# Mutations in a nanobody directed at a bacterial Fe-S metabolism protein

The nanobody covers a helical face and neighbouring loops of a bacterial Fe-S metabolism associated domain-containing protein, a surface where hydrophobic side chains are bordered by basic ones. All structures and binding outcomes described here are computed, and none comes from an assay.

Target sequence: MTFDEKIKEYKEHIEVLKDIDKLEVYQWLIGLGKKLTDDSLSETKHTEDNRVSRCQFDLFVDKEDNKFKAWSNAMIAAGYAYILVDIFNSMTEEEFMNTTVEDFKKMKLDEMLTMNRQTGFYQMIEMMLNKS

Starting nanobody sequence: QVQLQESGGGLVQPGGSLRLSCAASGFTSRIAIMRWYRQAPGEEREFVAFIVSELDETNYADSVKGRFTISRDNGKNTLYLQMNSLKPEDTAVYFCVAWDSEQGDSWGQGTQVTVSS

The two are predicted to dock like this:
């Protein structure tokens, strides 16, 4: 699945859930956070350099074995971290080199996820873009 | 298993206030979303409010917005519903519901609220 296809699928799914109930979005995010646990960032990489410091919870992100991984002690933060990890791991090298934080801002995923006041969301994106 | 016990219901005059409590017992570290529902005699259960514990994010049914406030005590795993400006239409059994991504919904037994002159 390409980067663009994955973004489109997330947006479409979030729109369907929001049409039903805002609660559905939160329940879905918590479910995605459990998926993060299946292949989470190794504890040895839970360091201050890898911390998303603007997240009100513990959230770490790094590359491990040439793929992004993350870990959080919070259910909602683990949910949006899974989405970002999944998106970034779907990117080709060319897409990675040509994508900026401003491109992510135009997508407005944080607003769709009701996370628009969470500066940790874009900090994580910046960190992941710089770890190539 | 999570067990929920509601309290604080009773008889109150129109315009009055009540504060409902819901005590969660059992291991509750996995409870992510808590809600209030209500059911009047002969009616279906109606959503009242929810709170997402990690975000302190709340949402209300239009019929109670501005009058009811959902809140949670982080230290005691207790859910509250502050009900102000009560109307006869608010007469119902009020249920506390806890949602956990593994177990789904757990329902309390309910507490009766009666608004009558």
């Amino acid at each position: 699945m390409t980067f663009d296809e994955k973004i489109k699928e997330y947006k479409e799914h979030i729109e369907v859930l929001k049409d039903i109930d805002k609660l559905e979005v939160y329940q879905w995010l918590i479910g995605l956070g459990k998926k993060l646990t299946d292949d989470s960032l190794s504890e040895t990489k839970h360091t201050e350099d890898n911390r998303v410091s603007r997240c009100q919870f513990d959230l770490f992100v790094d590359k491990e074995d040439n793929k992004f991984k993350a870990w959080s002690n919070a259910m909602i933060a683990a949910g949006y971290a899974y989405i970002l990890v999944d998106i970034f791991n779907s990117m080709t090298e060319e897409e990675f080199m040509n994508t900026t934080v401003e491109d992510f801002k135009k997508m407005k995923l944080d607003e769709m996820l009701t996370m628009n006041r969470q500066t940790g969301f874009y900090q994580m994106i910046e960190m992941m873009l710089n770890k190539s | 298993q999570v067990q929920l016990q509601e309290s604080g219901g009773g008889l109150v005059q129109p315009g009055g206030s009540l504060r409902l409590s819901c005590a969660a017992s059992g291991f509750t570290s996995r409870i992510a979303i808590m809600r209030w529902y209500r059911q009047a005699p002969g009616e279906e259960r109606e959503f009242v409010a929810f709170i997402v514990s990690e975000l302190d994010e709340t949402n209300y049914a239009d019929s109670v917005k501005g009058r009811f406030t959902i809140s949670r005590d982080n230290g005691k795993n207790t859910l509250y519903l502050q009900m102000n400006s009560l109307k006869p239409e608010d007469t119902a059994v009020y249920f506390c519901v806890a949602w956990d991504s593994e177990q789904g919904d757990s329902w309390g037994q309910g507490t009766q609220v009666t608004v009558s002159s």

Numbering is sequential along each chain and follows no antibody scheme. Target residues are marked as such, and all others belong to the nanobody. Each candidate is compared with the parent sequence, the best design up to that point.

## Val52 to Pro and Glu54 to Tyr

In CDR2, Val52 rests against target Tyr26 and Ile76, while Glu54 hydrogen-bonds to the backbone of target Met75 and Ile76. In short, predicted binding is far worse. The complex cannot be modelled reliably; proline may distort the loop, and tyrosine may fit the carboxylate's site poorly.

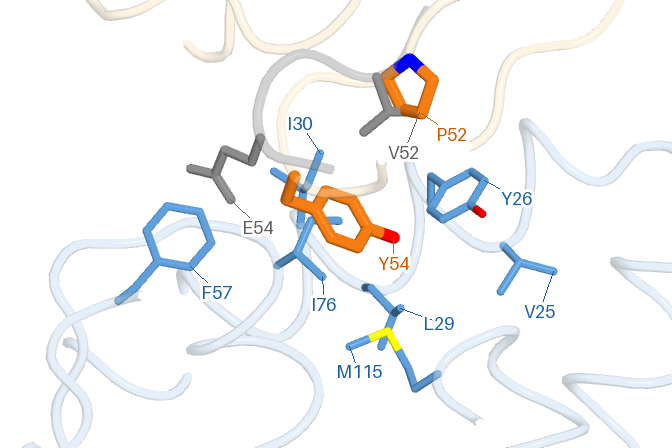
Val52 to Pro and Glu54 to Tyr are overlaid on the parent pose, with old side chains gray, new ones orange and target residues, including Tyr26, Phe57 and Ile76, blue. The close-ups each come from a single predicted structure, whose polar contacts are dashed; the text follows the consensus of the predictions, so the two can differ.

## Phe50 to Tyr and Glu102 to Asn

Phe50 contacts target Lys22, Leu23 and Tyr26, and Glu102 in CDR3 meets target Lys34. The pair improves predicted binding and enters the parent sequence. Tyr50 retains only target Leu23, Asn102 hydrogen-bonds to target Lys34, Arg30 gains target Met75, and Glu54 gains target Phe57 and Ile76. The loops may seat better, although neither mutation can be credited alone.

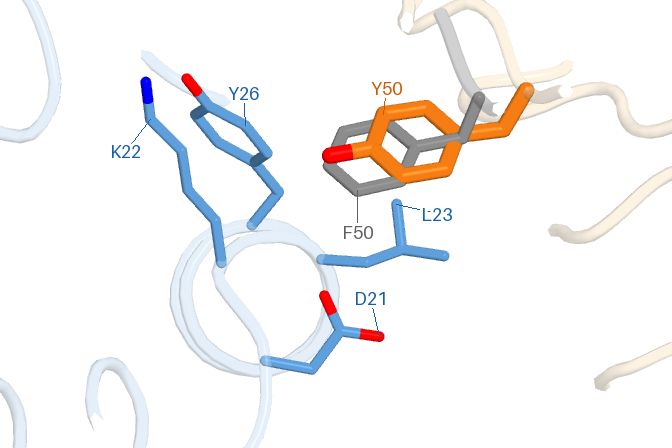
Phe50 to Tyr is shown with target Lys22, Leu23 and Tyr26.

## Gln103 to Leu

Gln103 in CDR3 makes no persistent target contact. The candidate is annotated as preserving predicted affinity and is not retained. Leucine also stays clear of the target, which probably explains the indifference.

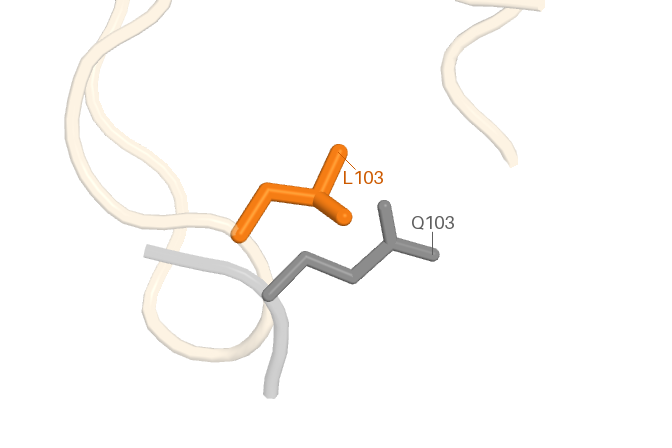
Gln103 to Leu is shown with no target residue close enough to draw.

## Ile33 to Phe

Ile33 in CDR1 lies against target Leu23 and Gln27. In a word, the prediction is neutral, and the parent sequence stands. Phenylalanine keeps both partners, and Ser101 gains a hydrogen bond to target Lys34. The site seems to accept a larger hydrophobic group without rewarding it.

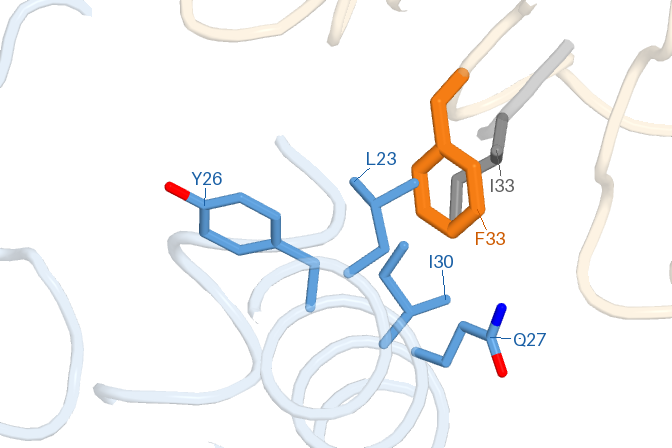
Ile33 to Phe appears beside target Leu23, Tyr26, Gln27 and Ile30.

## Arg30 to Lys and Leu55 to Asn

Arg30 touches target Met75, and Leu55 sits against target Tyr26, Ile76 and Met115. Together the mutations weaken modelled binding. Lys30 keeps its contact, but Asn55 only grazes target Tyr26 and Arg117, suggesting that a polar amide covers this hydrophobic patch poorly.

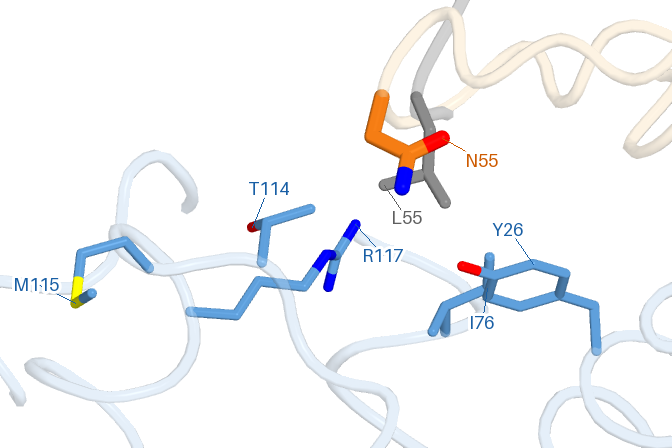
Leu55 to Asn is shown with target Tyr26, Ile76, Met115 and Arg117.

## Trp99 to Thr

Trp99 in CDR3 covers target Gln27 and Ile30. The mutation is classed as lowering predicted affinity. Threonine holds neither contact, probably because it is too short, and Glu54 loses a salt bridge to target Arg117.

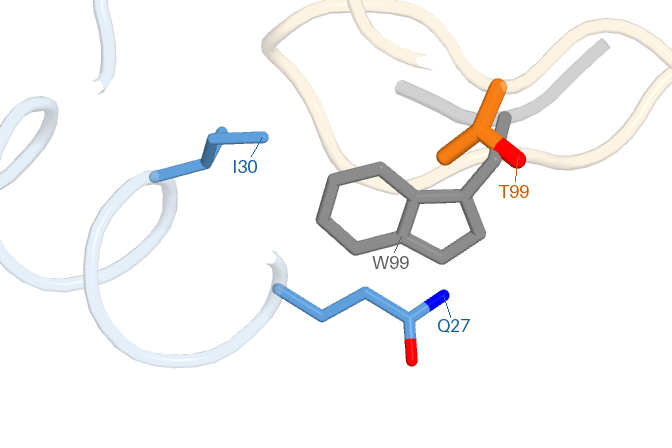
Trp99 to Thr appears with target Gln27 and Ile30.

## Met34 to Glu

Met34 in CDR1 has no lasting contact with the target. The computed verdict is better, and Glu34 joins the parent sequence. Glutamate has no lasting contact either, so the contacts do not explain the gain.

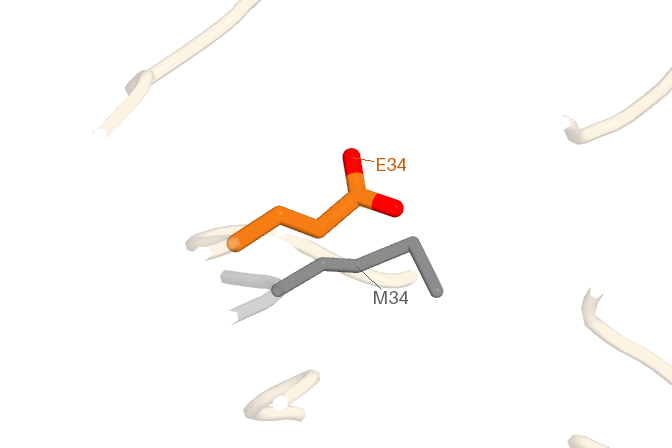
Met34 to Glu is shown with no target residue in drawing range.

## Tyr50 to Phe and Ser101 to Asn

Tyr50 touches target Leu23, and Ser101 touches target Lys34. This pair reduces predicted binding. Phe50 keeps the same partner, whereas Asn101 shifts to target Ile30. Either that shift or the missing tyrosine hydroxyl could be responsible.

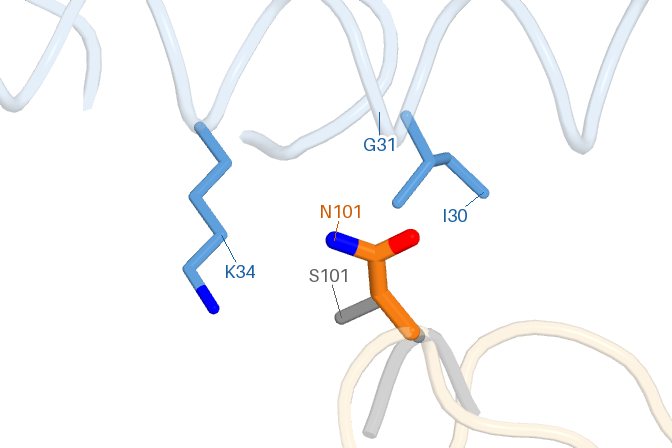
Ser101 to Asn is shown with target Ile30, Gly31 and Lys34.

## Arg30 to Ser and Tyr50 to Phe

Arg30 now hydrogen-bonds to the backbone of target Asn73 and leans on target Met75; Tyr50 meets target Leu23. The candidate is annotated as sharply lowering predicted affinity. Phe50 adds target Tyr26, but Ser30 disengages, Glu54 loses packing with target Ile76 and a backbone hydrogen bond to target Ala77, and Leu55 leaves target Tyr26. The disturbance appears to span both loops.

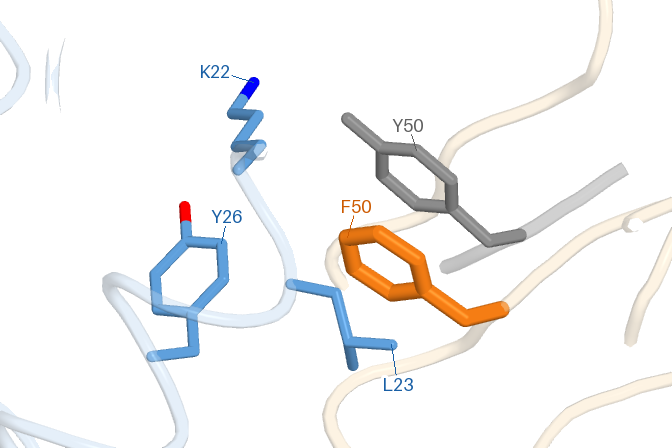
Tyr50 to Phe appears beside target Lys22, Leu23 and Tyr26.

## Gln103 to Leu in the Glu34 background

Gln103 still lacks a stable target partner. The prediction, in a word, is neutral, and glutamine is kept. Leucine again finds no target surface to cover.

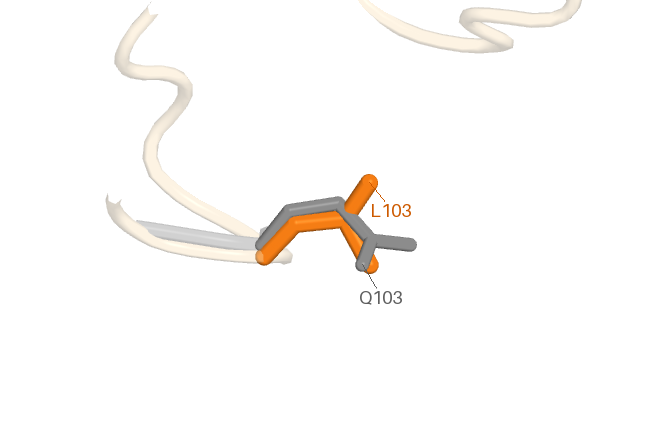
Gln103 to Leu is shown without any target residue near enough to include.

## Trp99 to Lys

The indole of Trp99 spans target Gln27 and Ile30. Lysine here worsens computed binding. It retains only target Gln27, although Ala32 and Ile33 pick up target Ile30. Taken with threonine, this suggests that length cannot replace a broad aromatic surface.

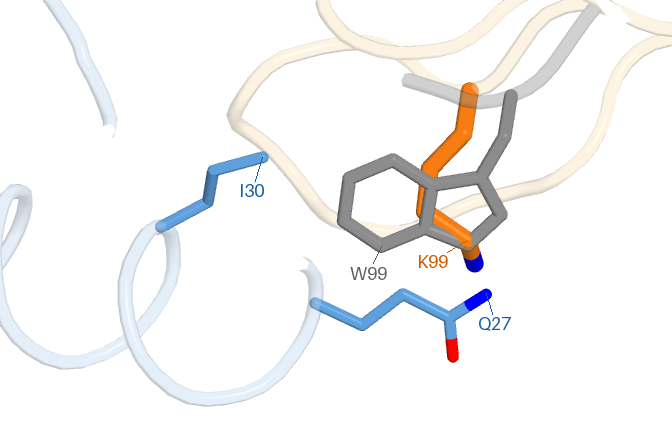
Trp99 to Lys is shown with target Gln27 and Ile30.

## Ala32 to Asn

Ala32 in CDR1 abuts target Met75. The mutation is classed as affinity-lowering in the model. Asn32 contacts target Ile30 instead, and Arg30 loses target Asn73 and Met75. The larger, polar side chain probably displaces the loop.

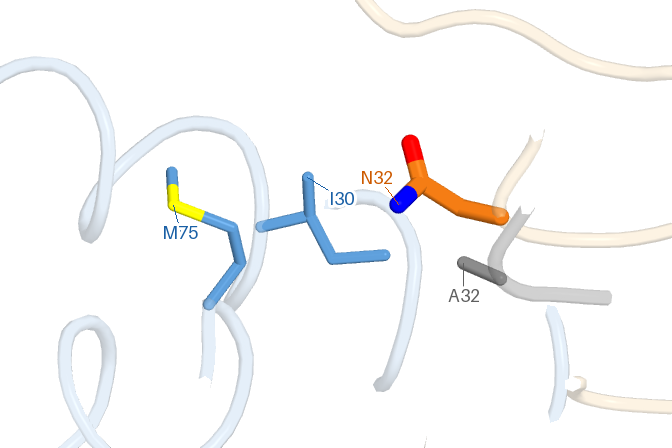
Ala32 to Asn appears with target Ile30 and Met75.

## Ala32 to Asn and Gln103 to Leu

Ala32 rests on target Met75, while Gln103 has no regular partner. In brief, predicted binding is far worse. Asn32 again moves to target Ile30 and Arg30 loses both contacts, while target Phe57 passes from Glu54 to Leu55. Since Leu103 alone is neutral, Asn32 is the likelier cause, but the contacts do not clearly explain the larger drop.

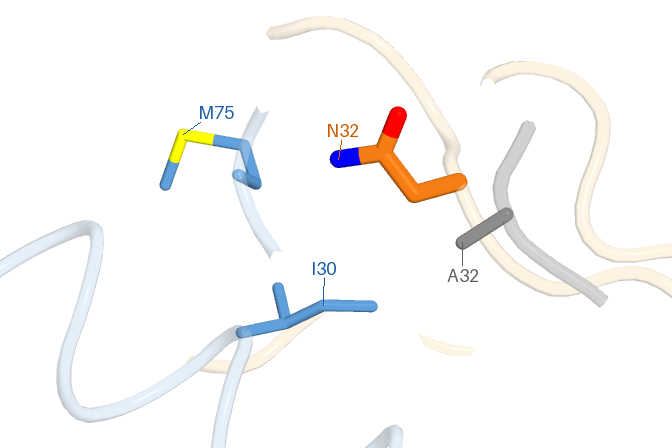
Ala32 to Asn is shown beside target Ile30 and Met75.

## Arg30 to Thr and Val52 to Ile

Arg30 engages target Asn73 and Met75, and Val52 touches target Tyr26. The pair greatly weakens modelled binding. Ile52 keeps its partner, but Thr30 has none, Ala32 trades target Met75 for target Ile30, and Glu54 loses packing with target Phe57 and Ile76. Like serine, threonine may be too short to anchor CDR1, though Ile52 may contribute.

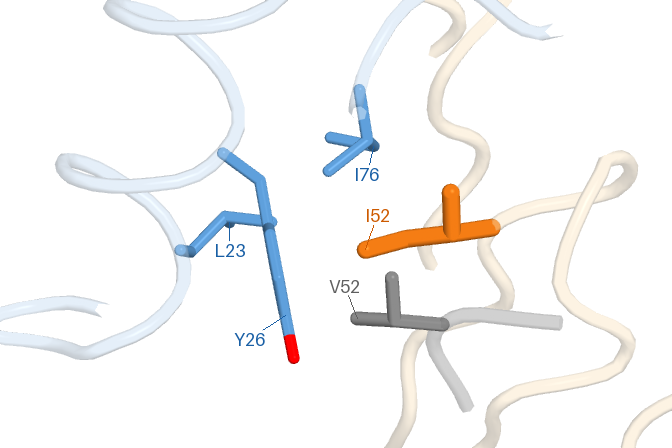
Val52 to Ile is shown with target Leu23, Tyr26 and Ile76.

## Leu55 to Val

Leu55 contacts target Tyr26, Ile76 and Arg117. The candidate is annotated as preserving expected affinity, and leucine stays. Valine gives up target Arg117 but keeps the other two, which suggests that hydrophobic coverage matters most here.

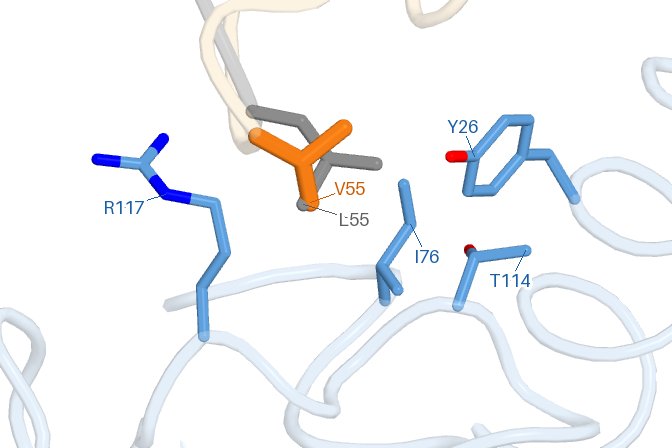
Leu55 to Val appears with target Tyr26, Ile76, Thr114 and Arg117.

## Tyr50 to Phe and Asn102 to Ser

Tyr50 lies on target Leu23, and Asn102 hydrogen-bonds to target Lys34. The computed verdict is far worse. Phe50 adds target Lys22 and Tyr26, but Ser102 merely brushes target Lys34. Arg30 also loses target Met75, and Glu54 its bond to target Ala77. The added packing apparently cannot offset these losses.

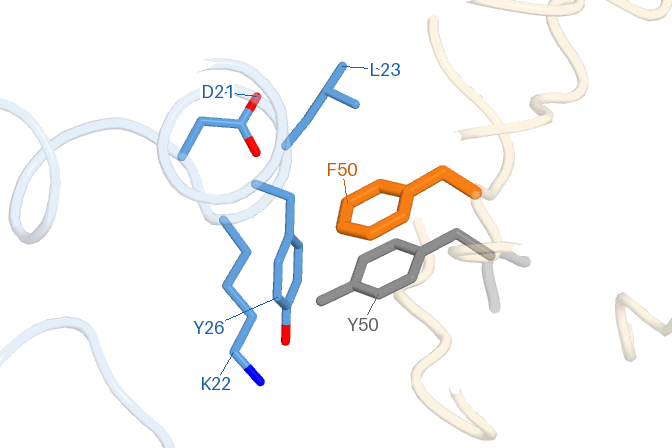
Tyr50 to Phe is shown with target Asp21, Lys22, Leu23 and Tyr26.

## Tyr50 to His and Glu54 to Asn

Tyr50 touches target Leu23. Glu54 nestles against target Phe57 and Ala74 to Ile76, hydrogen-bonds to the backbone of target Met75, Ile76 and Ala77, and forms a salt bridge with target Arg117. The pair severely impairs predicted binding. No dependable pose emerges, so new contacts are unknown. A shorter, uncharged asparagine probably cannot sustain the glutamate's network, although histidine may share the blame.

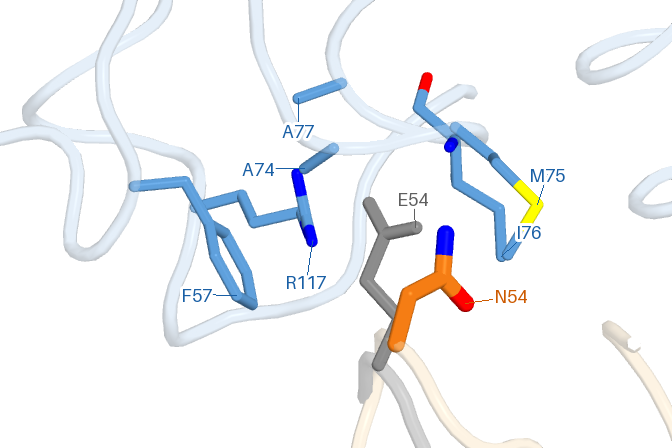
Glu54 to Asn is overlaid on the parent pose with target Phe57, Ala74 to Ala77 and Arg117.

## Final design and the preferences of the target

The best design carries Met34 to Glu, Phe50 to Tyr and Glu102 to Asn. Its predicted binding is far better than that of the starting nanobody, and its interface is modelled with moderate confidence.

Final sequence: QVQLQESGGGLVQPGGSLRLSCAASGFTSRIAIERWYRQAPGEEREFVAYIVSELDETNYADSVKGRFTISRDNGKNTLYLQMNSLKPEDTAVYFCVAWDSNQGDSWGQGTQVTVSS

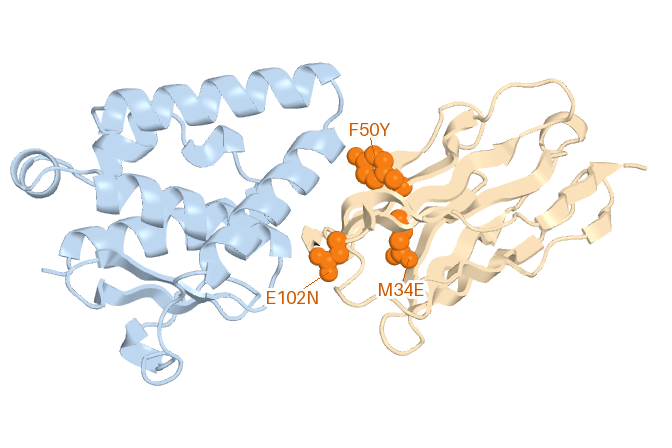
The final complex shows the target in pale blue and the nanobody in pale orange, with side chains that differ from the start as orange spheres.

The predictions favor hydrophobic packing bordered by polar anchors. Trp99 supplies a broad ring over target Gln27 and Ile30. Val52 covers target Tyr26, leucine or valine at position 55 covers target Tyr26 and Ile76, and isoleucine or phenylalanine at position 33 meets target Leu23 and Gln27. A small Ala32 fits against target Met75.

Among polar residues, the favored design has Glu54 against the target backbone and target Arg117, Arg30 reaching target Asn73, Asn102 bonded to target Lys34, and Tyr50 on target Leu23. Evidence for these four comes only from paired mutations. Glu57 pairs with target Lys22 but is untested, and Glu34 helps for reasons the contacts do not reveal.

The predictions argue against threonine or lysine at position 99 and asparagine at position 32. Less directly, they disfavor shortening Arg30, replacing Glu54 or Tyr50, and making position 55 polar.